Nanobody design against a lipoprotein

Target lipoprotein (possibly a single domain): MRETRSAAMNYRLVCSIALALAVSSCATRQVAEQERRQREDSVDQRMLPPQQGGGGNAGVASYTLAPTQRFRMPRALHSEAPVLPADSPRQTLAPTTVCAHLILSADGSVQRVDPMSDRDECAAGLLPDNADLMQSVRTTAQRWQFVPAAMCTYAPDVAQPAAPDDCTGATHVEPVPVTLSFAFTFEVRQGKVSVRTGKVAR

Starting nanobody: QVQLVESGGGLVQPGGSLRLSCVDSRSIFRIATTNWYRQAPGKERELVAALNSDGKTRYADSVKGRFTISRDNAKNTVYLQMRDLKPEDTAVYYCNLYLGLFKPPPPWGQGTQVTVSS

Backbone model:
């Protein structure tokens, strides 16, 4: 009974201090989330198709397939959209597209992210004012994860699966590195955001 | 064996000119996009110029009008002609090539140092 009284008094003092600190942390986080929610950010990301050359040797630059082989395209496992930092000075941004090559290793990780602007829609990535957009793309896409691309080999009389990411029945599956091209279109609207429990979708 | 070799760097005065060369033993510049990048100490590698397989060119605003990218298919070489060089152009310059298809680009070369000092 005496130790219970001493413990209860110590717990009351400790609980009071812990509650005060927790309330302060909660309020600070809530304010930061409200400020971020007053700005509507969106990023649309899409894989760009390969650029078509004029004529005959398009296959020279790709993996060459035997009749018993198929190429399995990589599939995203983790591909979160880039975000501008909460302290970004951008309060409005018209749709602005920057582009990058994603070099995937054979294990499906992103080995490298190289800025690209070899298409007209990618030109904004060459503007110094948009270096923050490119940095956000580089930082985020470096963390993306994929089921890797693969070369799949089948016996001559085995039916291949319909799904492009399925190598069931292959006698050999060889994961291979691949380069993908992506465009990222950023938009920031300074819209009135009512205080809601759910956040507006992007 | 895949290797990119950059050359033609050096020390120049402000307002000077240099021509950088990028050579690839595989002779695929005709069908590739070739990019020039640069990296100053402590900074990230940035895209400077691009030459598409169809001959279209693009430049970073900081070099537009001063730099020209071109290709000589007979020599398997892409050039970066740099004119009116400024101290802020000081960097290691790298090339790379991208086929717009699935195969990965080559590893980075060693680059070529450009130093612009008064």
């Amino acid at each position: 009974m005496r130790e219970t009284r001493s413990a209860a008094m110590n717990y009351r003092l400790v609980c009071s201090i812990a509650l005060a600190l927790a309330v302060s942390s909660c309020a600070t986080r809530q304010v930061a989330e409200q400020e971020r929610r007053q700005r509507e950010d969106s990023v649309d990301q899409r894989m760009l198709p390969p650029q078509q050359g004029g004529g005959g040797n398009a296959g020279v630059a790709s993996y060459t397939l035997a009749p018993t082989q198929r190429f399995r395209m990589p599939r995203a496992l983790h591909s979160e959209a880039p975000v501008l930092p909460a302290d970004s000075p951008r309060q409005t941004l018209a749709p602005t597209t920057v582009c990058a090559h994603l070099i995937l290793s054979a294990d499906g990780s992103v080995q490298r992210v190289d800025p690209m602007s070899d298409r007209d829609e990618c030109a904004a990535g060459l503007l110094p004012d948009n270096a923050d957009l490119m940095q956000s793309v580089r930082t985020t896409a470096q963390r993306w994860q994929f089921v890797p691309a693969a070369m799949c080999t089948y016996a001559p009389d085995v039916a291949q699966p319909a799904a492009p990411d399925d190598c069931t029945g292959a006698t050999h599956v060889e994961p291979v590195p691949v380069t993908l091209s992506f465009a990222f279109t950023f938009e920031v609207r300074q819209g009135k955001v009512s205080v809601r429990t759910g956040k507006v979708a992007r | 064996q895949v290797q990119l070799v950059e050359s033609g760097g050096g020390l120049v005065q402000p307002g000077g000119s240099l021509r950088l060369s990028c050579v690839d033993s595989r002779s695929i510049f005709r069908i590739a996009t070739t990019n020039w990048y640069r990296q100053a100490p402590g900074k990230e590698r940035e895209l400077v110029a691009a030459l598409n397989s169809d001959g279209k060119t693009r430049y970073a605003d900081s070099v537009k009008g001063r730099f020209t990218i071109s290709r000589d298919n007979a020599k398997n070489t892409v050039y970066l002609q740099m004119r009116d060089l400024k101290p802020e152009d000081t960097a290691v310059y790298y090339c790379n090539l991208y086929l717009g298809l699935f195969k990965p680009p080559p590893p980075w070369g060693q680059g070529t140092q450009v130093t612009v000092s008064s």

The site combines a flexible-looking loop (target P50 to Y63), a hydrophobic patch (F71, M73, V178), a strand surface (H101, I103, R112, D114) and an acid-rich stretch around D118 and D120. Numbering is sequential along each chain, with no antibody scheme. All structures and binding effects here are computed, so they may be mistaken. Each round mutates the reference, the best design so far, which is initially the starting nanobody.

Round 1. The predicted outcome of Y98T/F102W is a large loss of binding. In the reference, CDR3 residue Y98 lies against target H101 and hydrogen-bonds to D114, while F102 sits in the hydrophobic patch. Threonine is probably too short to do the tyrosine's job, but the variant has no reliable pose, and the two mutations cannot be separated.

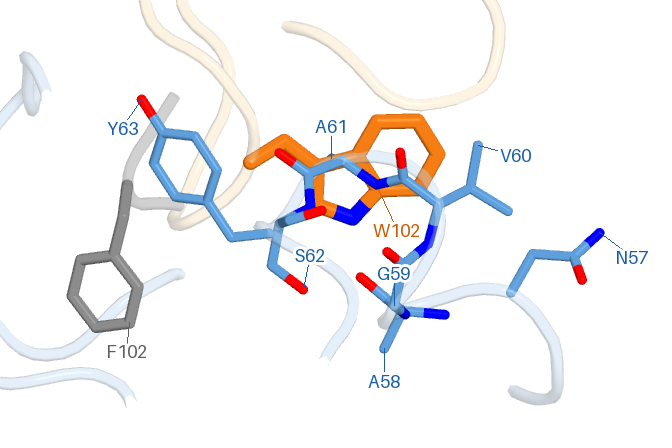
F102W laid onto the reference pose near target V60 to Y63, with the old side chain gray, the new one orange and target residues blue. Each close-up shows one of several predicted models, with close polar atoms joined by dashes; a bond that most other predictions lack is treated as absent in the text.

Round 2. The I28N/Y98F variant underperforms the reference in predicted binding. I28, in CDR1, has no lasting contact to lose. Phenylalanine keeps the ring at 98 but lacks the hydroxyl, so losing the bond to target D114 is a plausible cause, though no dependable pose confirms it.

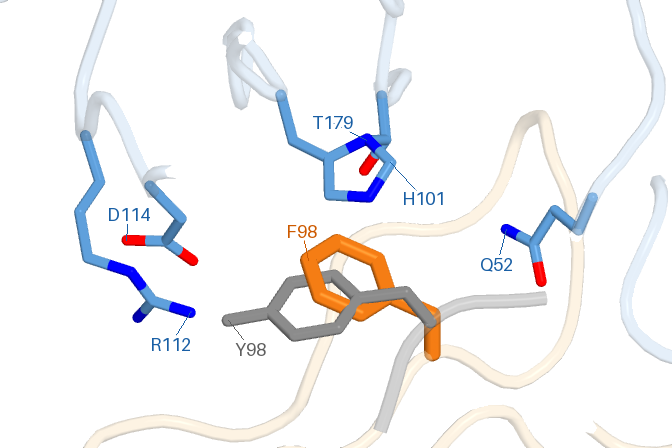
Y98F with target H101, R112 and D114.

Round 3. Once N52E/N96Q/P104Y is made, the modelled interaction is badly undermined. In the reference, N52 of CDR2 hydrogen-bonds to the backbone of target D118; in CDR3, N96 grazes target R112 and P104 rests on P177. Glutamate may be repelled by D118, and removing a proline may loosen CDR3. The variant's placement is too uncertain to tell.

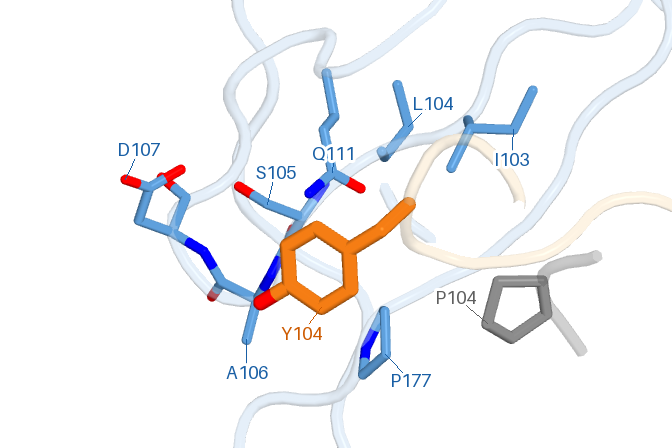
P104Y laid onto the reference pose near target I103, Q111 and P177.

Round 4. Y98Q/L99V/K103F brings a large predicted loss of binding, with no settled pose. These CDR3 mutations remove the ring that meets target H101, shorten the leucine on A61, and replace a lysine lying along A61 to Y63 with a rigid aromatic. Any of them could contribute.

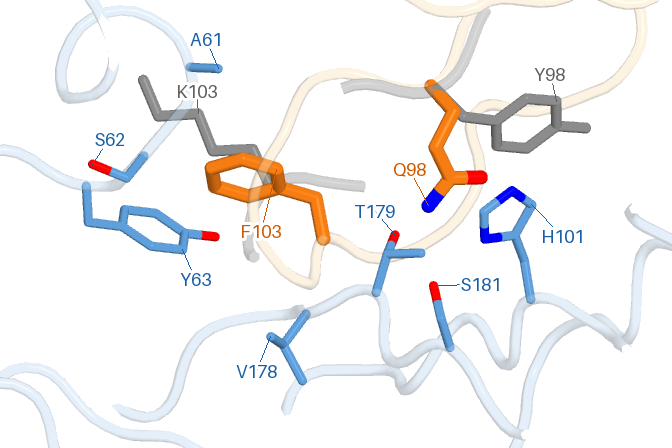
K103F and Y98Q laid onto the reference pose near target A61 to Y63, H101 and T179.

Round 5. Predicted binding of G100T/L101M/F102T falls short of the reference. In CDR3, G100 brushes target P50 and Q51, L101 touches A58, A61 and S62, and F102 fills the hydrophobic patch. Small, polar threonine would cover that patch poorly, and losing glycine may restrict the loop. The variant cannot be placed reliably.

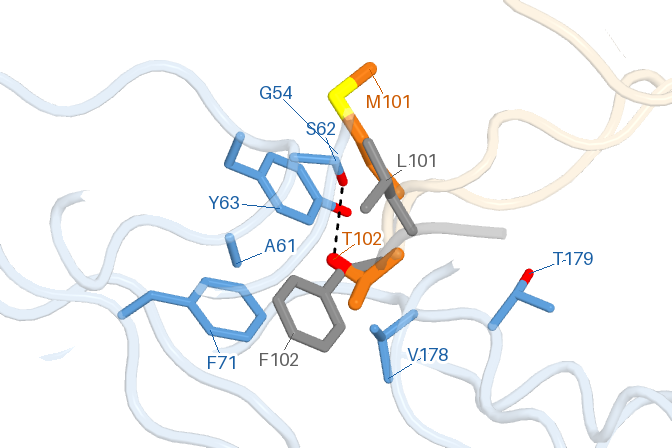
F102T and L101M with target A61 to Y63, F71 and V178.

Round 6. With N52G/N96Q/F102W, the modelled interaction is strengthened, and this becomes the reference. W102 keeps the contacts with target Y63, F71, M73 and V178 and the backbone pairing with T179, while trading P50 for S62. G52 gives up the bond to target D118, and Q96 still only grazes R112. Elsewhere, binder W108 gains contact with target D114, and binder R58 loses its bond to the S117 backbone. A larger ring may fill the patch better, although no mutation is tested alone. Tryptophan is evidently acceptable here, which points to Y98T as the problem in round 1.

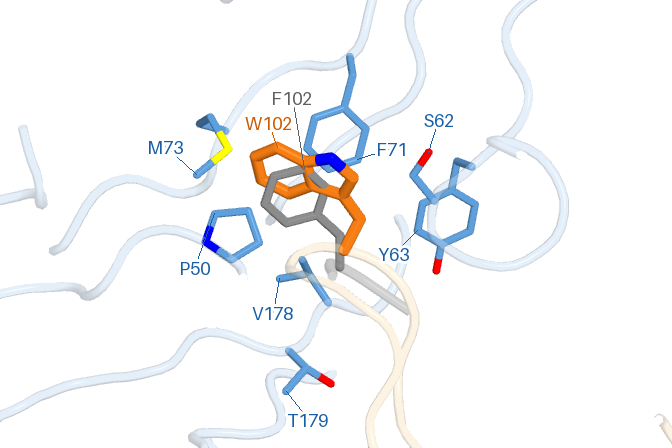
F102W with target Y63, F71, M73, V178 and T179.

Round 7. The computed result of Y59I/L101I is a large loss of binding, without a trustworthy pose. Y59, in CDR2, only skims target L126. Binder L101 now lies against target P50 and L180 and pairs its backbone with T179. Isoleucine branches next to the backbone and might disturb that fit, but the contacts do not explain so large a drop.

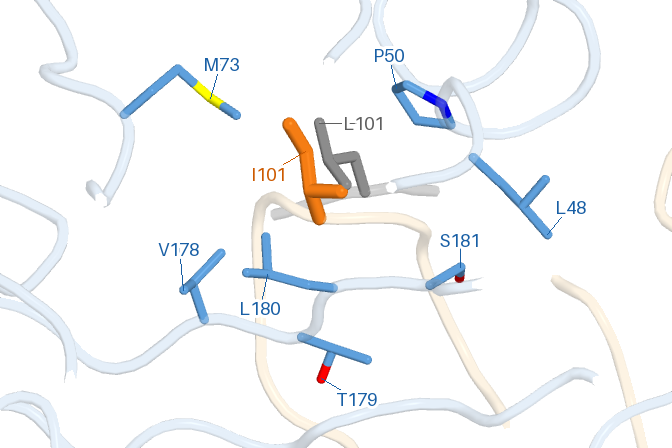
L101I with target P50, T179 and L180.

Round 8. I31Y/Y98K is predicted to bind far less well than the reference. I31, in CDR1, rests on target V60. Lysine at 98 could in principle pair with target D114, but it offers no ring for H101 and brings positive charge near R112. With no clear pose, the effect of Y31 remains open.

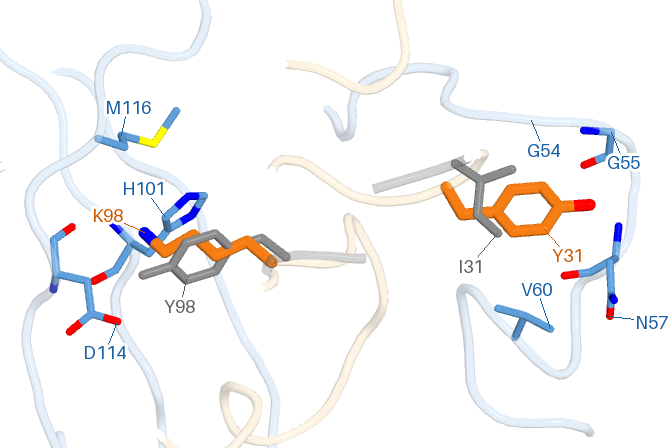
Y98K and I31Y laid onto the reference pose near target V60, H101 and D114.

Round 9. After I31V/W102E/P105Q, the predicted interaction is severely weakened and no firm pose emerges. Valine trims the side chain that touches target V60, and glutamine replaces the CDR3 proline resting on target I103. W102E is the likeliest cause, since it would put a charge in the hydrophobic patch.

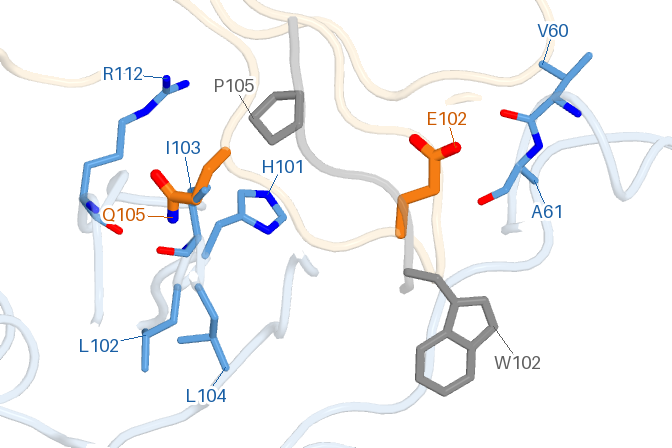
W102E and P105Q laid onto the reference pose near target V60, H101, I103 and R112.

Round 10. Y98V/L99G produces a large loss of predicted binding. Valine cannot hydrogen-bond to target D114, and glycine removes the side chain touching V60 and A61. The variant's pose is unresolved, but every replacement of Y98 so far has accompanied a loss, which casts suspicion on Y98V.

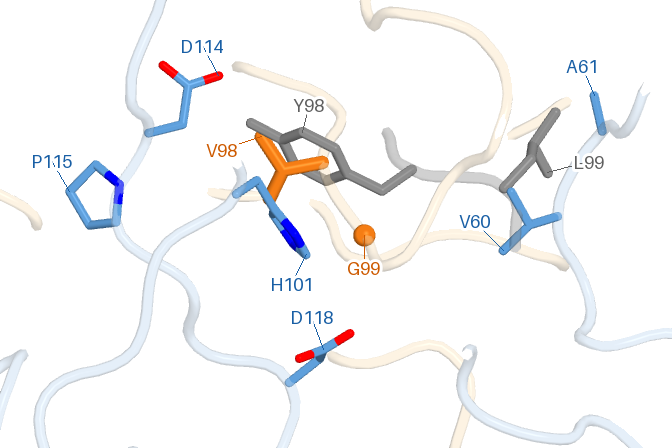
Y98V and L99G with target V60, A61, H101 and D114.

Round 11. T33R/R58D trails the reference by a wide margin in computed binding and has no reliable pose. In the reference, T33 of CDR1 hydrogen-bonds to target Q51 and D118, while R58 of CDR2 bonds to the D118 backbone and forms a salt bridge with D120. Aspartate would likely turn that attraction into repulsion, and arginine at 33 may crowd its site.

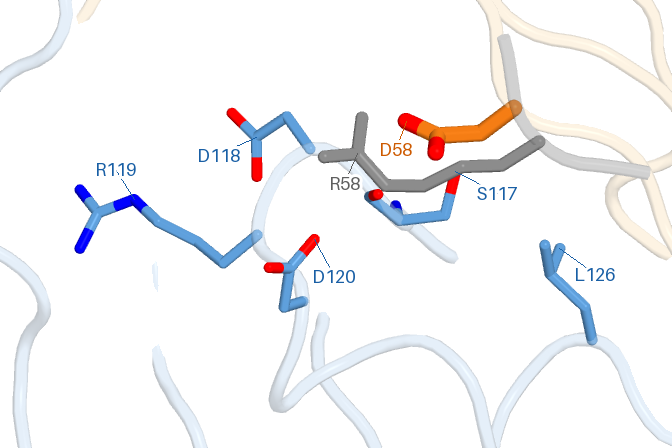
R58D with target D118, R119 and D120.

Round 12. Once I31T/T33N is made, the predicted interaction is greatly strengthened, and the variant becomes the reference. T31 touches target G56, where isoleucine touched V60. N33 only brushes D118, without the threonine's hydrogen bonds. Small polar residues may suit this glycine-rich edge, but the contacts do not account for the gain.

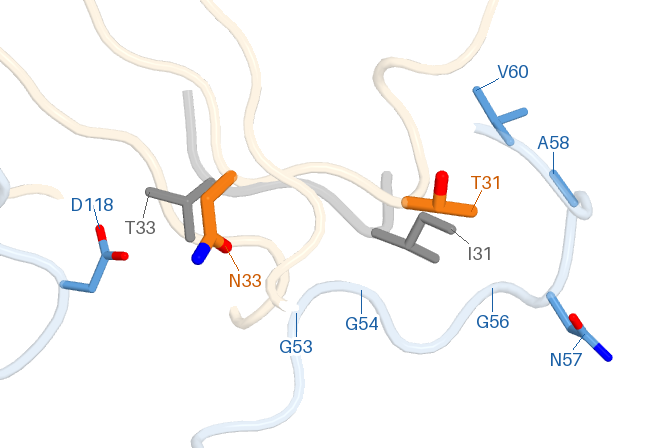
I31T and T33N with target G56, V60 and D118.

Round 13. The expected outcome of R58H/G100T/W102R is a large loss of binding, with the pose left uncertain. Histidine is shorter than arginine and mostly neutral, so it probably forfeits the salt bridge to target D120. Threonine adds bulk where G100 skims target Q51, and R102 would put a charge against F71, M73 and V178.

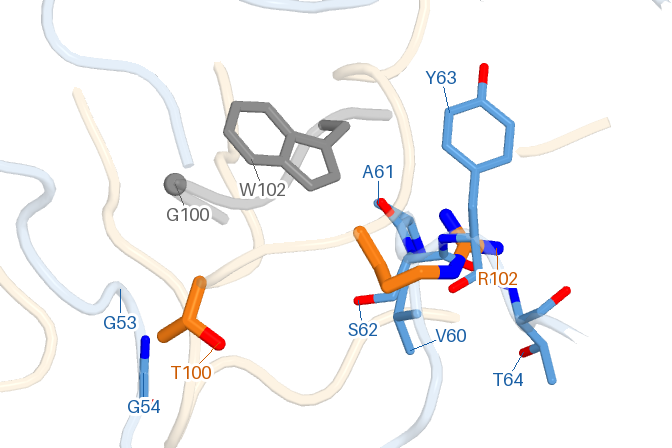
W102R and G100T laid onto the reference pose near target V60 to Y63.

Round 14. Predicted binding of N33M/Y59L parallels the reference, which stays in place. M33 lies against target Q51 and D118, where asparagine made only a glancing contact, and L59 skims L126 as tyrosine did. Both positions appear to have some latitude, and added contact need not bring a gain.

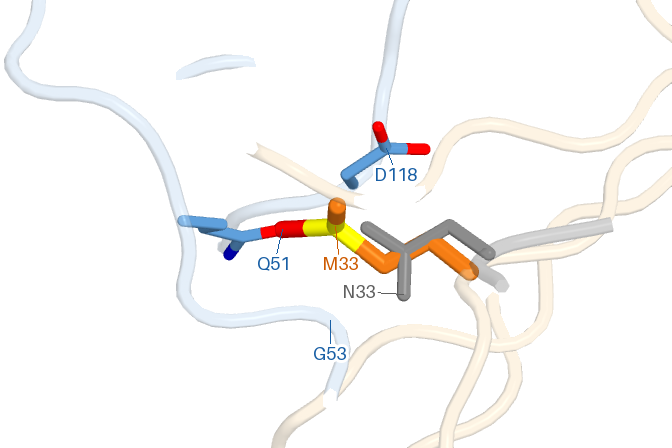
N33M with target Q51, G53 and D118.

Round 15. With T31Y/L99G, the modelled interaction is strengthened, and both mutations are carried forward. Y31 spreads across target G54, A58 and V60, where threonine touched G56. A flat ring plausibly suits a loop whose small residues leave the backbone exposed. G99 gives up the leucine's packing on target A61 and may free CDR3 to adjust, so the credit cannot be assigned. Both residues appeared in rounds 8 and 10, which further implicates the Y98 mutations in those losses.

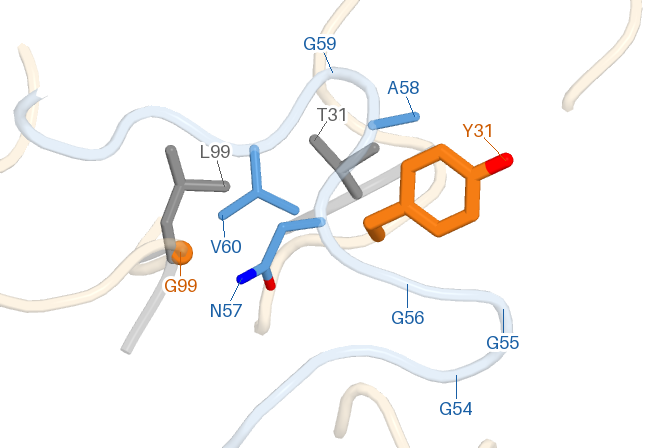
T31Y and L99G with target G54, A58 and V60.

Round 16. I28H/Y31R/Q96W gives a large predicted loss of binding, and the nanobody docks differently. H28 loses a faint contact with target G59. R31 leaves the glycine-rich loop and ends up near the like charge of target R112. W96 lies on target P128 and A131, whereas glutamine grazed R112. Losing the ring at 31 or adding bulk at 96 could each destabilize the earlier pose.

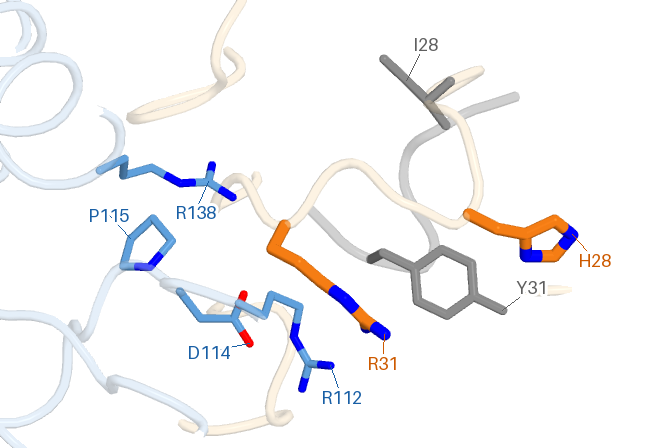
Y31R and I28H, with the old binder laid onto the new pose, near target R112, D114 and R138.

The best design comes from round 15. It carries I31Y/T33N/N52G/N96Q/L99G/F102W, has a confidently modelled interface, and is predicted to bind far better than the starting nanobody.

Final nanobody: QVQLVESGGGLVQPGGSLRLSCVDSRSIFRYANTNWYRQAPGKERELVAALGSDGKTRYADSVKGRFTISRDNAKNTVYLQMRDLKPEDTAVYYCQLYGGLWKPPPPWGQGTQVTVSS

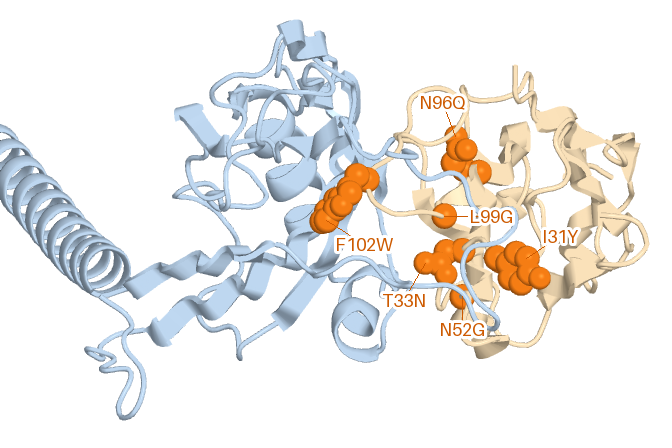
The final complex, with the target pale blue, the binder pale orange and the side chains that differ from the start as orange spheres.

The predictions favor a CDR3 anchored by aromatic residues. Position 102 suits a large ring, tryptophan in the best design, against target F71, M73, V178 and L180, with its backbone paired to T179. Position 98 suits tyrosine, which offers a ring to target H101 and a hydroxyl to D114. Binder L101, K103, P104 and P105 supply the surrounding contacts.

Outside CDR3, the models favor positive charge facing target D120, provided by binder R58 and K56. Tyrosine at 31 covers the glycine-rich loop, and a neutral residue at 33 meets target Q51 and D118, to which N33 hydrogen-bonds in the final model. The framework contributes too, with binder Y37 bonding to the backbone of target P115 and L47 packing on P115 to S117 and L126.

The predictions argue against replacing Y98, R58, G100 or the CDR3 prolines, putting a small polar or charged residue at 102, and placing acids opposite target D118 and D120. Every round combines mutations, so these preferences are inferences, with the most consistent support at 98 and 102.